Fitting a small binder to a ribosomal-protein-alanine N-acetyltransferase

How can a small helical protein grip a surface where oily and charged side chains sit together? This site on a ribosomal-protein-alanine N-acetyltransferase from Bacillales offers leucines and aromatic rings to cover, mixed with polar groups that need water or a partner. All structures and binding outcomes here come from computation, not experiment.

The target's sequence is MGQKNNIYIREFVTDDAESLLELNLANRTIFEAITPVSNDDSFYILDAHLKLIEGWKQAKKLGSRYDFGIFESSNNKLIGMIALYKFGASEKCVLGYSLDKGHHGKGYATEAVRLILEIAFKELGFHRVEAGVMPRNIGSARVLEKSGFVKEGLLRDYLKINGIWEDHYMFSILENEFY

The 94-residue binder starts as MSEEIKEALKKLRELEEKYVKGKKDPEAIAAGFLLSLAKKLVKLVENSEDPKNKVEAIILLFKYDSGLAQARSEAKEATKEIIEVLEELREKLS

The predicted pose of the binder on its target:
Amino acid sequence: MGQKNNIYIREFVTDDAESLLELNLANRTIFEAITPVSNDDSFYILDAHLKLIEGWKQAKKLGSRYDFGIFESSNNKLIGMIALYKFGASEKCVLGYSLDKGHHGKGYATEAVRLILEIAFKELGFHRVEAGVMPRNIGSARVLEKSGFVKEGLLRDYLKINGIWEDHYMFSILENEFY
Amino acid sequence: MSEEIKEALKKLRELEEKYVKGKKDPEAIAAGFLLSLAKKLVKLVENSEDPKNKVEAIILLFKYDSGLAQARSEAKEATKEIIEVLEELREKLS
């Protein structure tokens, strides 16, 4: 439903590498606070981002992940990332997204989630999409709730982030719940 | 086909024996996922126009990709050894 076209999503191409690096540099503190990755300075260079985009293309050929940039429609600026990860043989995947801190609070994340769910259910044939959110990440929890996800429970000490084990709420949405 | 790629796949299968076979704990499940993915990606390198560049891309996925972060966190030693295999492969490819 293209009722609100404030953003669009598309796959990354090589020319996006500089914008992706800028996005990650500008949001380093926030993005590293919500993921168990420890990114050293070797990550924050152009060549690493060129290689990541290439790696994502290869993983897509295997059907193991689908990676998209989130772009603001008015200026075509890259403002975030949204992806689906397939970890097993079942028709389920995990959703993850990150949005530039200066673009929070505008409904953009909810719009991006709706766009990728359409891809997940209509194009890729998934039955179930999951997402984990730390309880203190109120904004992301609300985005998932507004998008029709159901909170299934609390996963205690689910991920170790910056040396600390963090609980996560498990959210999910089923194909028949999206329509 | 390439002896370098065959040797890398052999080393990854040896890591499956070490970390995965006969085990059902979360670390073994995470290692199994990572090793399965690594083997599949290395097989794609076999027919690549730029195999060294493709191996470097795989290394960066295993080091930095946020989608693999949970599995890396749960299977740190297996991840380290996977990266070592990939780095050796990269060095052998010209």

Initially, the binder's second and third helices lie against a target helix bearing Lys51, Gln58 and Leu62, while its fourth meets the target's Pro36 loop. Each mutant is made from, and compared with, the best design so far, called the current lead.

Does Ser73 to Asp make predicted binding stronger or weaker? Much weaker. This fourth-helix serine only grazes target Pro36 and Lys160, and with aspartate no reliable complex emerges. Such light contacts do not explain the loss.

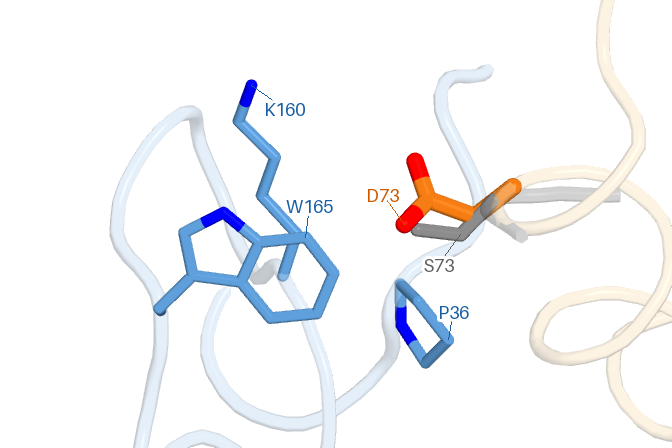
Ser73 to Asp near target Pro36 and Lys160, with the old side chain gray, the new one orange and target residues blue. Here and below, any dashes link polar atoms that lie close in one sampled model; a bond that most other predictions lack is treated as absent in the text.

With Glu56 to Asp, Ile58 to Glu and Asp65 to Gly, does the binder retain less predicted affinity? Yes, far less, and its placement becomes uncertain. In the current lead, Glu56 pairs with target Lys51 and Ile58 brushes target Gln58. The binder's loop residue Asp65 hydrogen-bonds to target Trp56 and forms a salt bridge with target Arg65. Glycine can do neither, a plausible but unisolated cause.

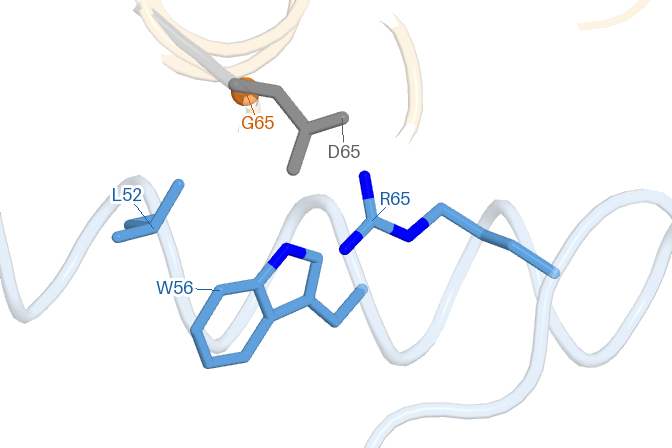
Asp65 to Gly beside target Trp56 and Arg65.

What is the computed verdict on Phe33 to Asp? Beneficial, and this becomes the current lead. Both side chains, on the second helix, touch target Phe87. Binder Leu68 now meets that ring too, while binder Asn53 loosens from target Lys51. Perhaps the smaller residue lets the fourth helix settle closer.

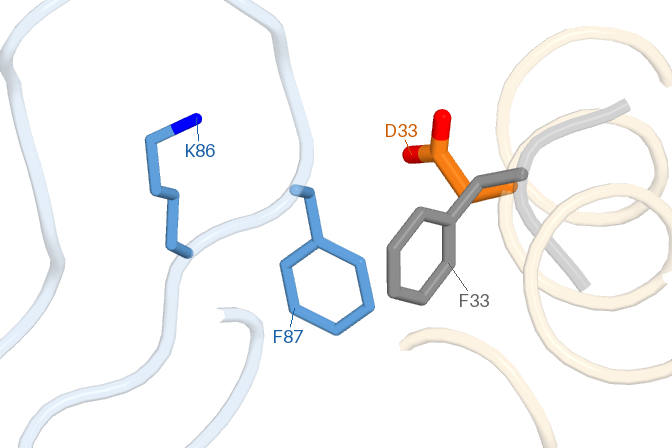
Phe33 to Asp beside target Lys86 and Phe87.

If Leu41 to Ile, Leu61 to Ile and Leu68 to Phe go in, is the modelled complex more or less stable? Much less, with no dependable arrangement. The leucines cover target Gln58 and Leu62, Gly55, and Phe87, respectively. All the replacements are oily, so shape may matter somewhere among them.

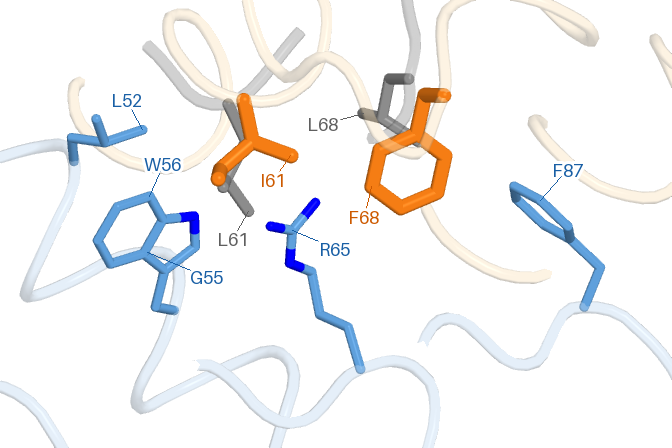
Leu61 to Ile and Leu68 to Phe near target Gly55, Trp56 and Phe87.

Is predicted binding stronger or weaker after Ala69 to Glu? Much weaker, leaving no convincing docked structure. This fourth-helix alanine rests on target Pro36, where a long, charged side chain may be awkward to fit.

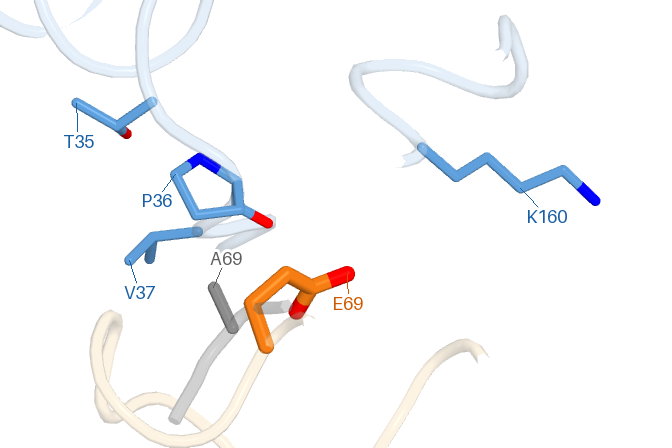
Ala69 to Glu near target Thr35, Pro36 and Val37.

Do Asn53 to Asp, Leu68 to Met and Ala69 to Arg lower the expected affinity? Yes, greatly. Position 53 stays marginal, and methionine only skims the target Phe87 that leucine covered. Arginine reaches target Thr35 as well as Pro36, and binder Ala57 gains target Lys51, but added contacts need not mean a better fit.

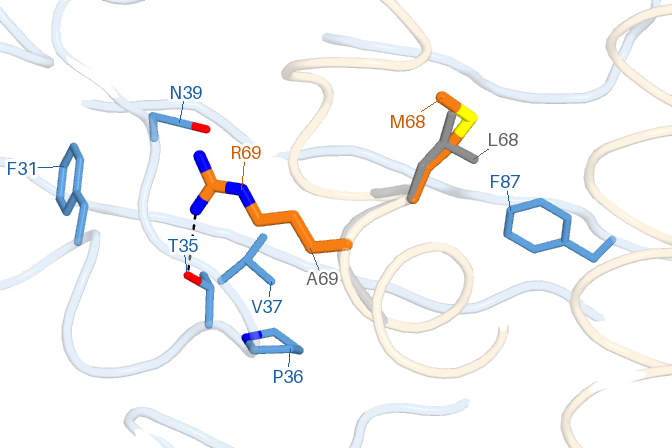
Ala69 to Arg and Leu68 to Met near target Thr35, Pro36 and Phe87.

What is the prediction for Asn53 to Tyr, Gly67 to Ile and Gln70 to Val? Severely detrimental, with no trustworthy placement. Asn53 is peripheral, Gly67 lies just off target Arg65, Tyr85 and Phe87, and Gln70 leans on target Leu159. Crowding where glycine stood is one possible cause.

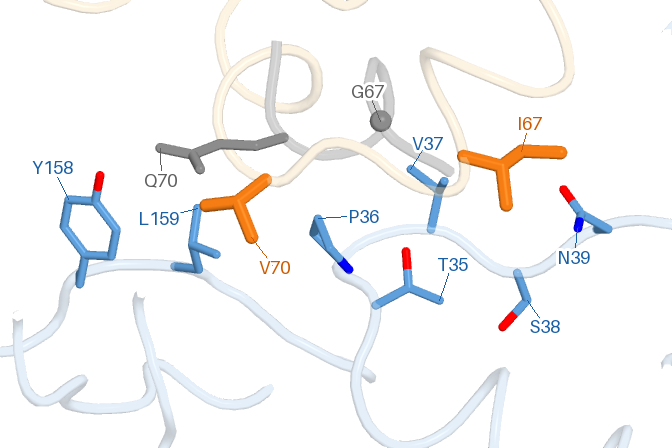
Gly67 to Ile and Gln70 to Val, laid onto the earlier design's pose near target Val37, Tyr158 and Leu159.

Would Leu41 to Phe, Lys54 to Pro and Leu60 to Arg make the computed complex more or less stable? Far less, and its geometry becomes doubtful. Leu41 covers target Gln58 and Leu62, while Leu60 meets target Ala48 and Lys51. Binder Lys54 pairs with target Glu54 and makes a backbone hydrogen bond to Gln58. Proline could distort the third helix, and arginine could repel Lys51.

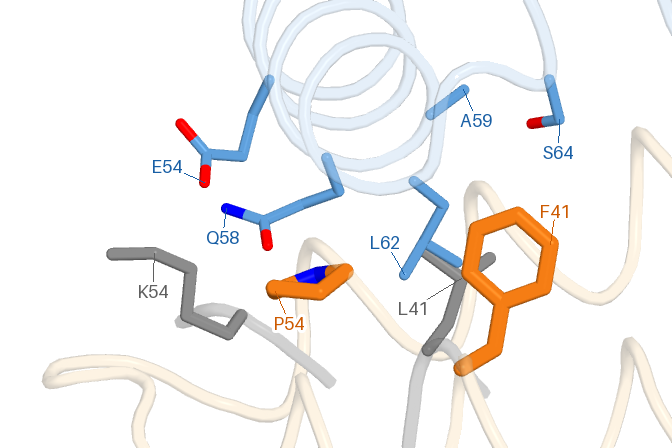
Leu41 to Phe and Lys54 to Pro near target Glu54, Gln58 and Leu62.

Do Leu37 to Phe, Leu60 to Thr and Ser66 to Pro strengthen or weaken predicted binding? They strengthen it, and all three enter the current lead. Where Leu37 only skimmed target Leu62 and Ser64, phenylalanine settles onto Ala59 and Leu62. Thr60 keeps target Lys51 and trades Ala48 for Leu52. Pro66, at the start of the fourth helix, lightly touches target Trp56 and Tyr85, and binder Arg72 gains target Val37. Fuller nonpolar packing and a stiffer helix start may both help, but the credit cannot be divided.

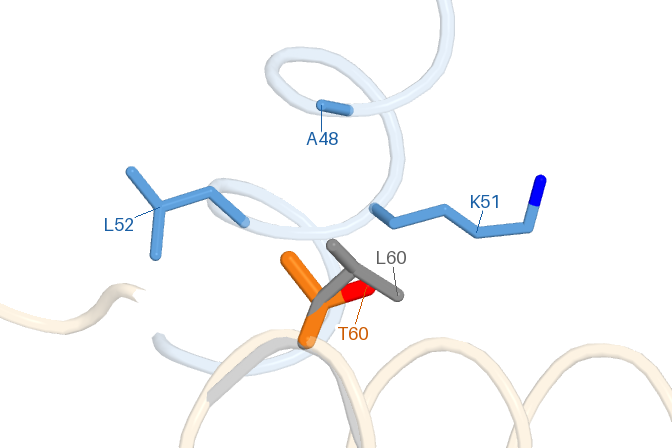
Leu60 to Thr near target Ala48, Lys51 and Leu52.

On this background, does Ala69 to Glu leave less predicted affinity? Yes, though the drop is milder than before. Glutamate touches target Thr35 and Pro36, but binder Arg72 loses target Val37. Again, a small residue seems to suit this loop.

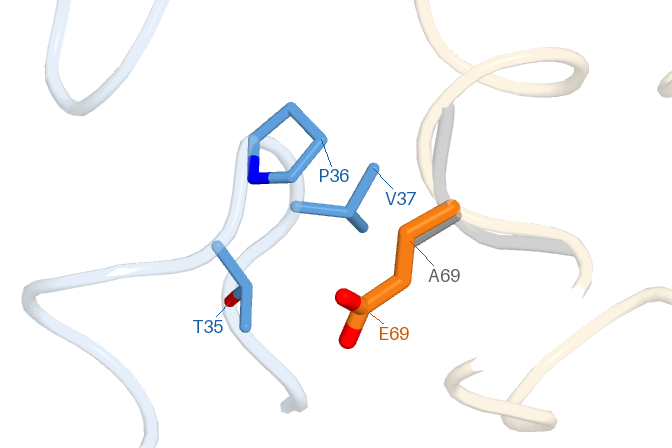
Ala69 to Glu against target Thr35, Pro36 and Val37.

How do Lys40 to Arg, Lys54 to Ile and Ser73 to Asp fare in the model? They are about neutral, and are not kept. Arg40 adds a hydrogen bond to the backbone of target Leu62. Ile54 still touches target Glu54 and Gln58 without the salt bridge, and Asp73 stays on target Pro36. Elsewhere, binder Phe37 reaches target Ser64, binder Tyr64 swaps packing for a hydrogen bond at target Ser42, and binder Gln70 loses target Tyr158. Gains and losses may cancel.

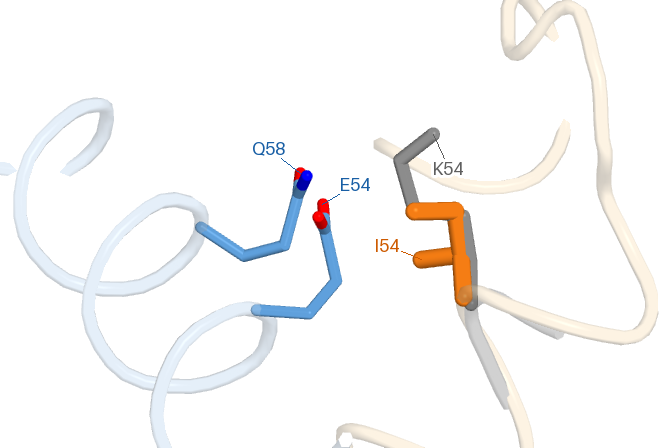
Lys54 to Ile beside target Glu54 and Gln58.

With Glu56 to Asp alone, is the predicted complex more or less stable? About equally stable, so glutamate stays. Aspartate forms a salt bridge with target Lys51, which glutamate merely touches in the current lead, while binder Arg72 loses target Val37. Either acid appears acceptable.

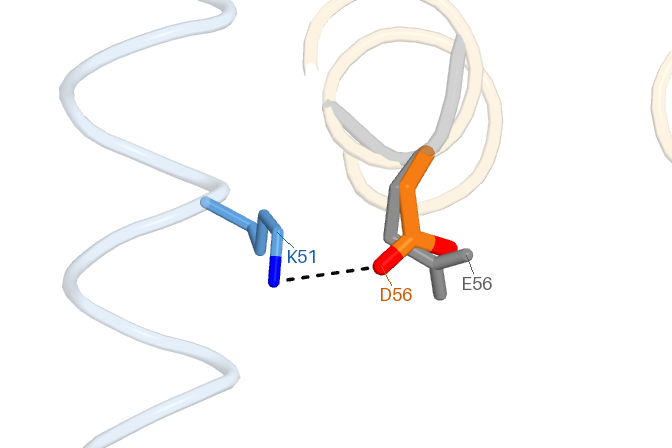
Glu56 to Asp beside target Lys51.

Is computed binding stronger or weaker with Lys40 to Arg, Ser73 to Asp and Glu81 to Lys? Weaker. Arg40 again bonds to the backbone of target Leu62, and Asp73 stays on target Pro36. Position 81, on the fifth helix, has no lasting target contact either way. The contacts leave this decline unexplained.

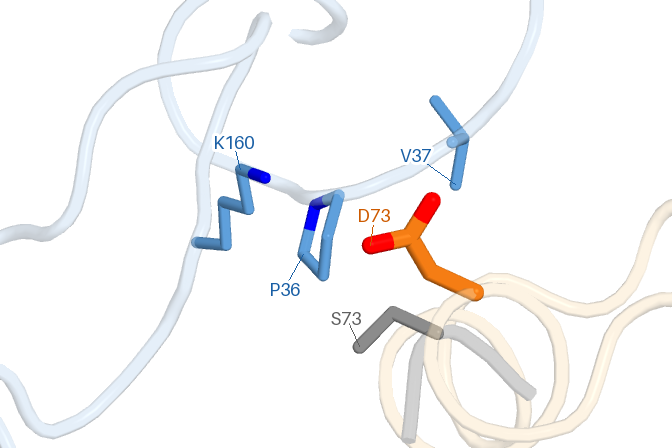
Ser73 to Asp near target Pro36, Val37 and Lys160.

Do Leu41 to Lys, Leu44 to Trp and Ala57 to Lys reduce the predicted affinity? Yes, sharply, and no credible complex forms. Both leucines cover target Gln58 and Leu62, and Ala57 sits against target Glu54. Added charge and bulk probably disrupt this close fit between helices.

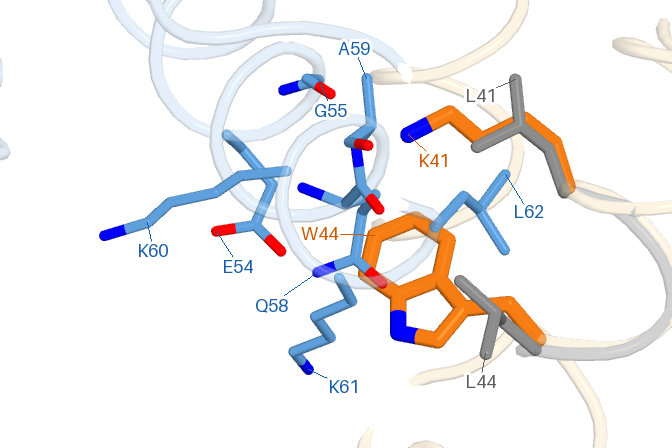
Leu41 to Lys and Leu44 to Trp, laid onto the earlier design's pose near target Gln58 and Leu62.

What is the modelled verdict on Phe37 to Trp, Leu61 to Arg and Asp65 to Leu? Highly detrimental, with the binder's position unresolved. Tryptophan enlarges the ring on target Ala59 and Leu62, and arginine brings charge to target Gly55. Leucine removes an acid that sits near target Asp67, but also forfeits the bonds to target Trp56 and Arg65. Any of these could contribute.

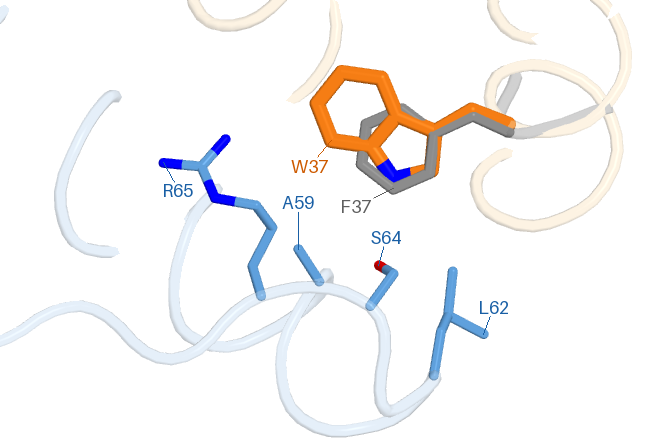
Phe37 to Trp, laid onto the earlier design's pose near target Ala59 and Leu62.

Would Leu44 to Ile leave the computed complex more or less stable? Less stable. Leucine spans target Gln58 and Leu62, whereas isoleucine keeps only Leu62. Branching nearer the backbone seems to cost that reach.

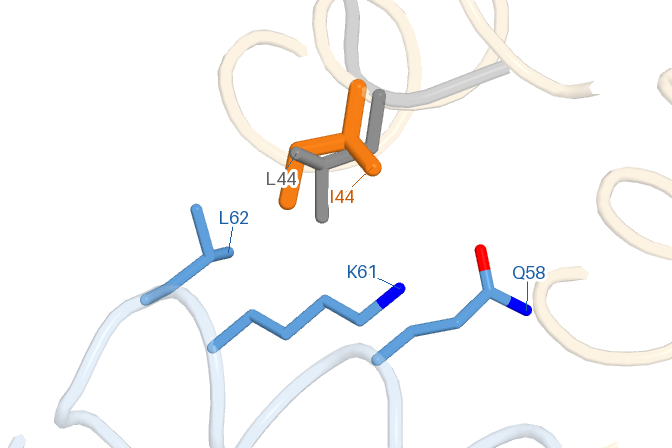
Leu44 to Ile near target Gln58 and Leu62.

Do Asp33 to Leu, Leu44 to Glu and Asn53 to Ile give stronger or weaker predicted binding? Weaker. Leu33 still touches target Phe87, Ile53 makes no persistent contact, and binder Arg72 loses target Val37. Binder Glu56 and Tyr64 gain polar bonds to target Lys51 and Ser42. Like isoleucine before it, Glu44 loses target Gln58, a suggestive but unisolated parallel.

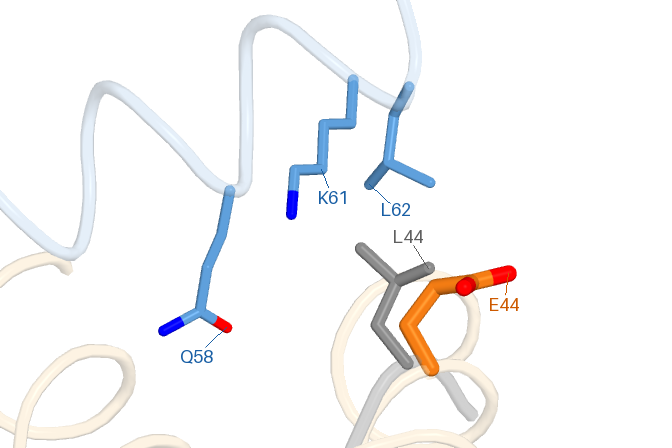
Leu44 to Glu near target Gln58 and Leu62.

Does Leu61 to Arg alone leave less expected affinity? Yes, far less, with no reliable bound structure. This third-helix leucine lies over target Gly55, whose lack of a side chain lets it approach closely. Arginine would likely bury a charge there, near target Arg65.

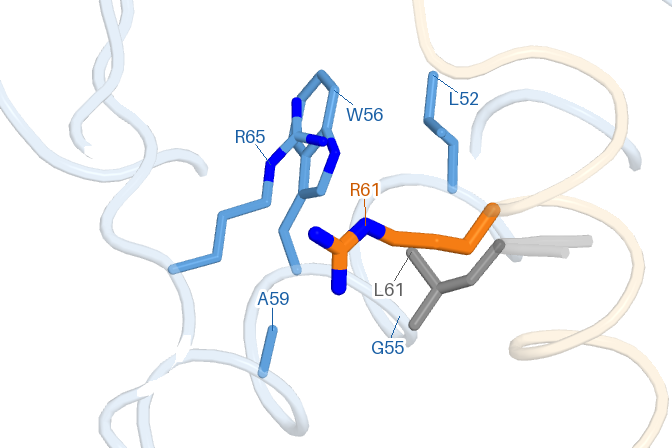
Leu61 to Arg near target Gly55, Trp56 and Arg65.

The best design carries Phe33 to Asp, Leu37 to Phe, Leu60 to Thr and Ser66 to Pro. It has a confidently modelled interface and is predicted to bind far better than the start.

Its sequence is MSEEIKEALKKLRELEEKYVKGKKDPEAIAAGDLLSFAKKLVKLVENSEDPKNKVEAIITLFKYDPGLAQARSEAKEATKEIIEVLEELREKLS

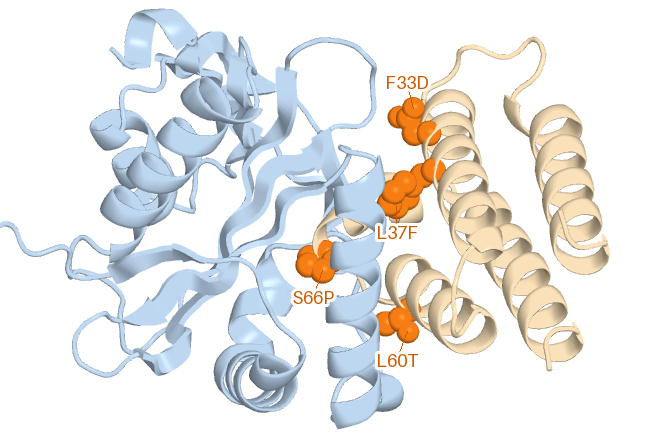
The final complex, with the target pale blue, the binder pale orange and the side chains that differ from the start as orange spheres.

So what does this target want? The predictions favor well-fitted nonpolar side chains along its helix: binder Leu61 over target Gly55, with Phe37, Leu41 and Leu44 around target Leu62. They favor a small Ala69 on target Pro36, and Asp33 over phenylalanine beside target Phe87, which binder Leu68 also covers. Thr60 and Pro66 have support only together with Phe37.

Polar partners complete the modelled interface: binder Asp65 for target Trp56 and Arg65, binder Tyr64 for target Asp40, and binder Gln70 for target Tyr158, though none is tested alone. Either acid serves at binder position 56. The predictions discourage arginine at 61, glutamate at 69 and isoleucine at 44, and aspartate at 73 is a risk that seems to depend on the surrounding design.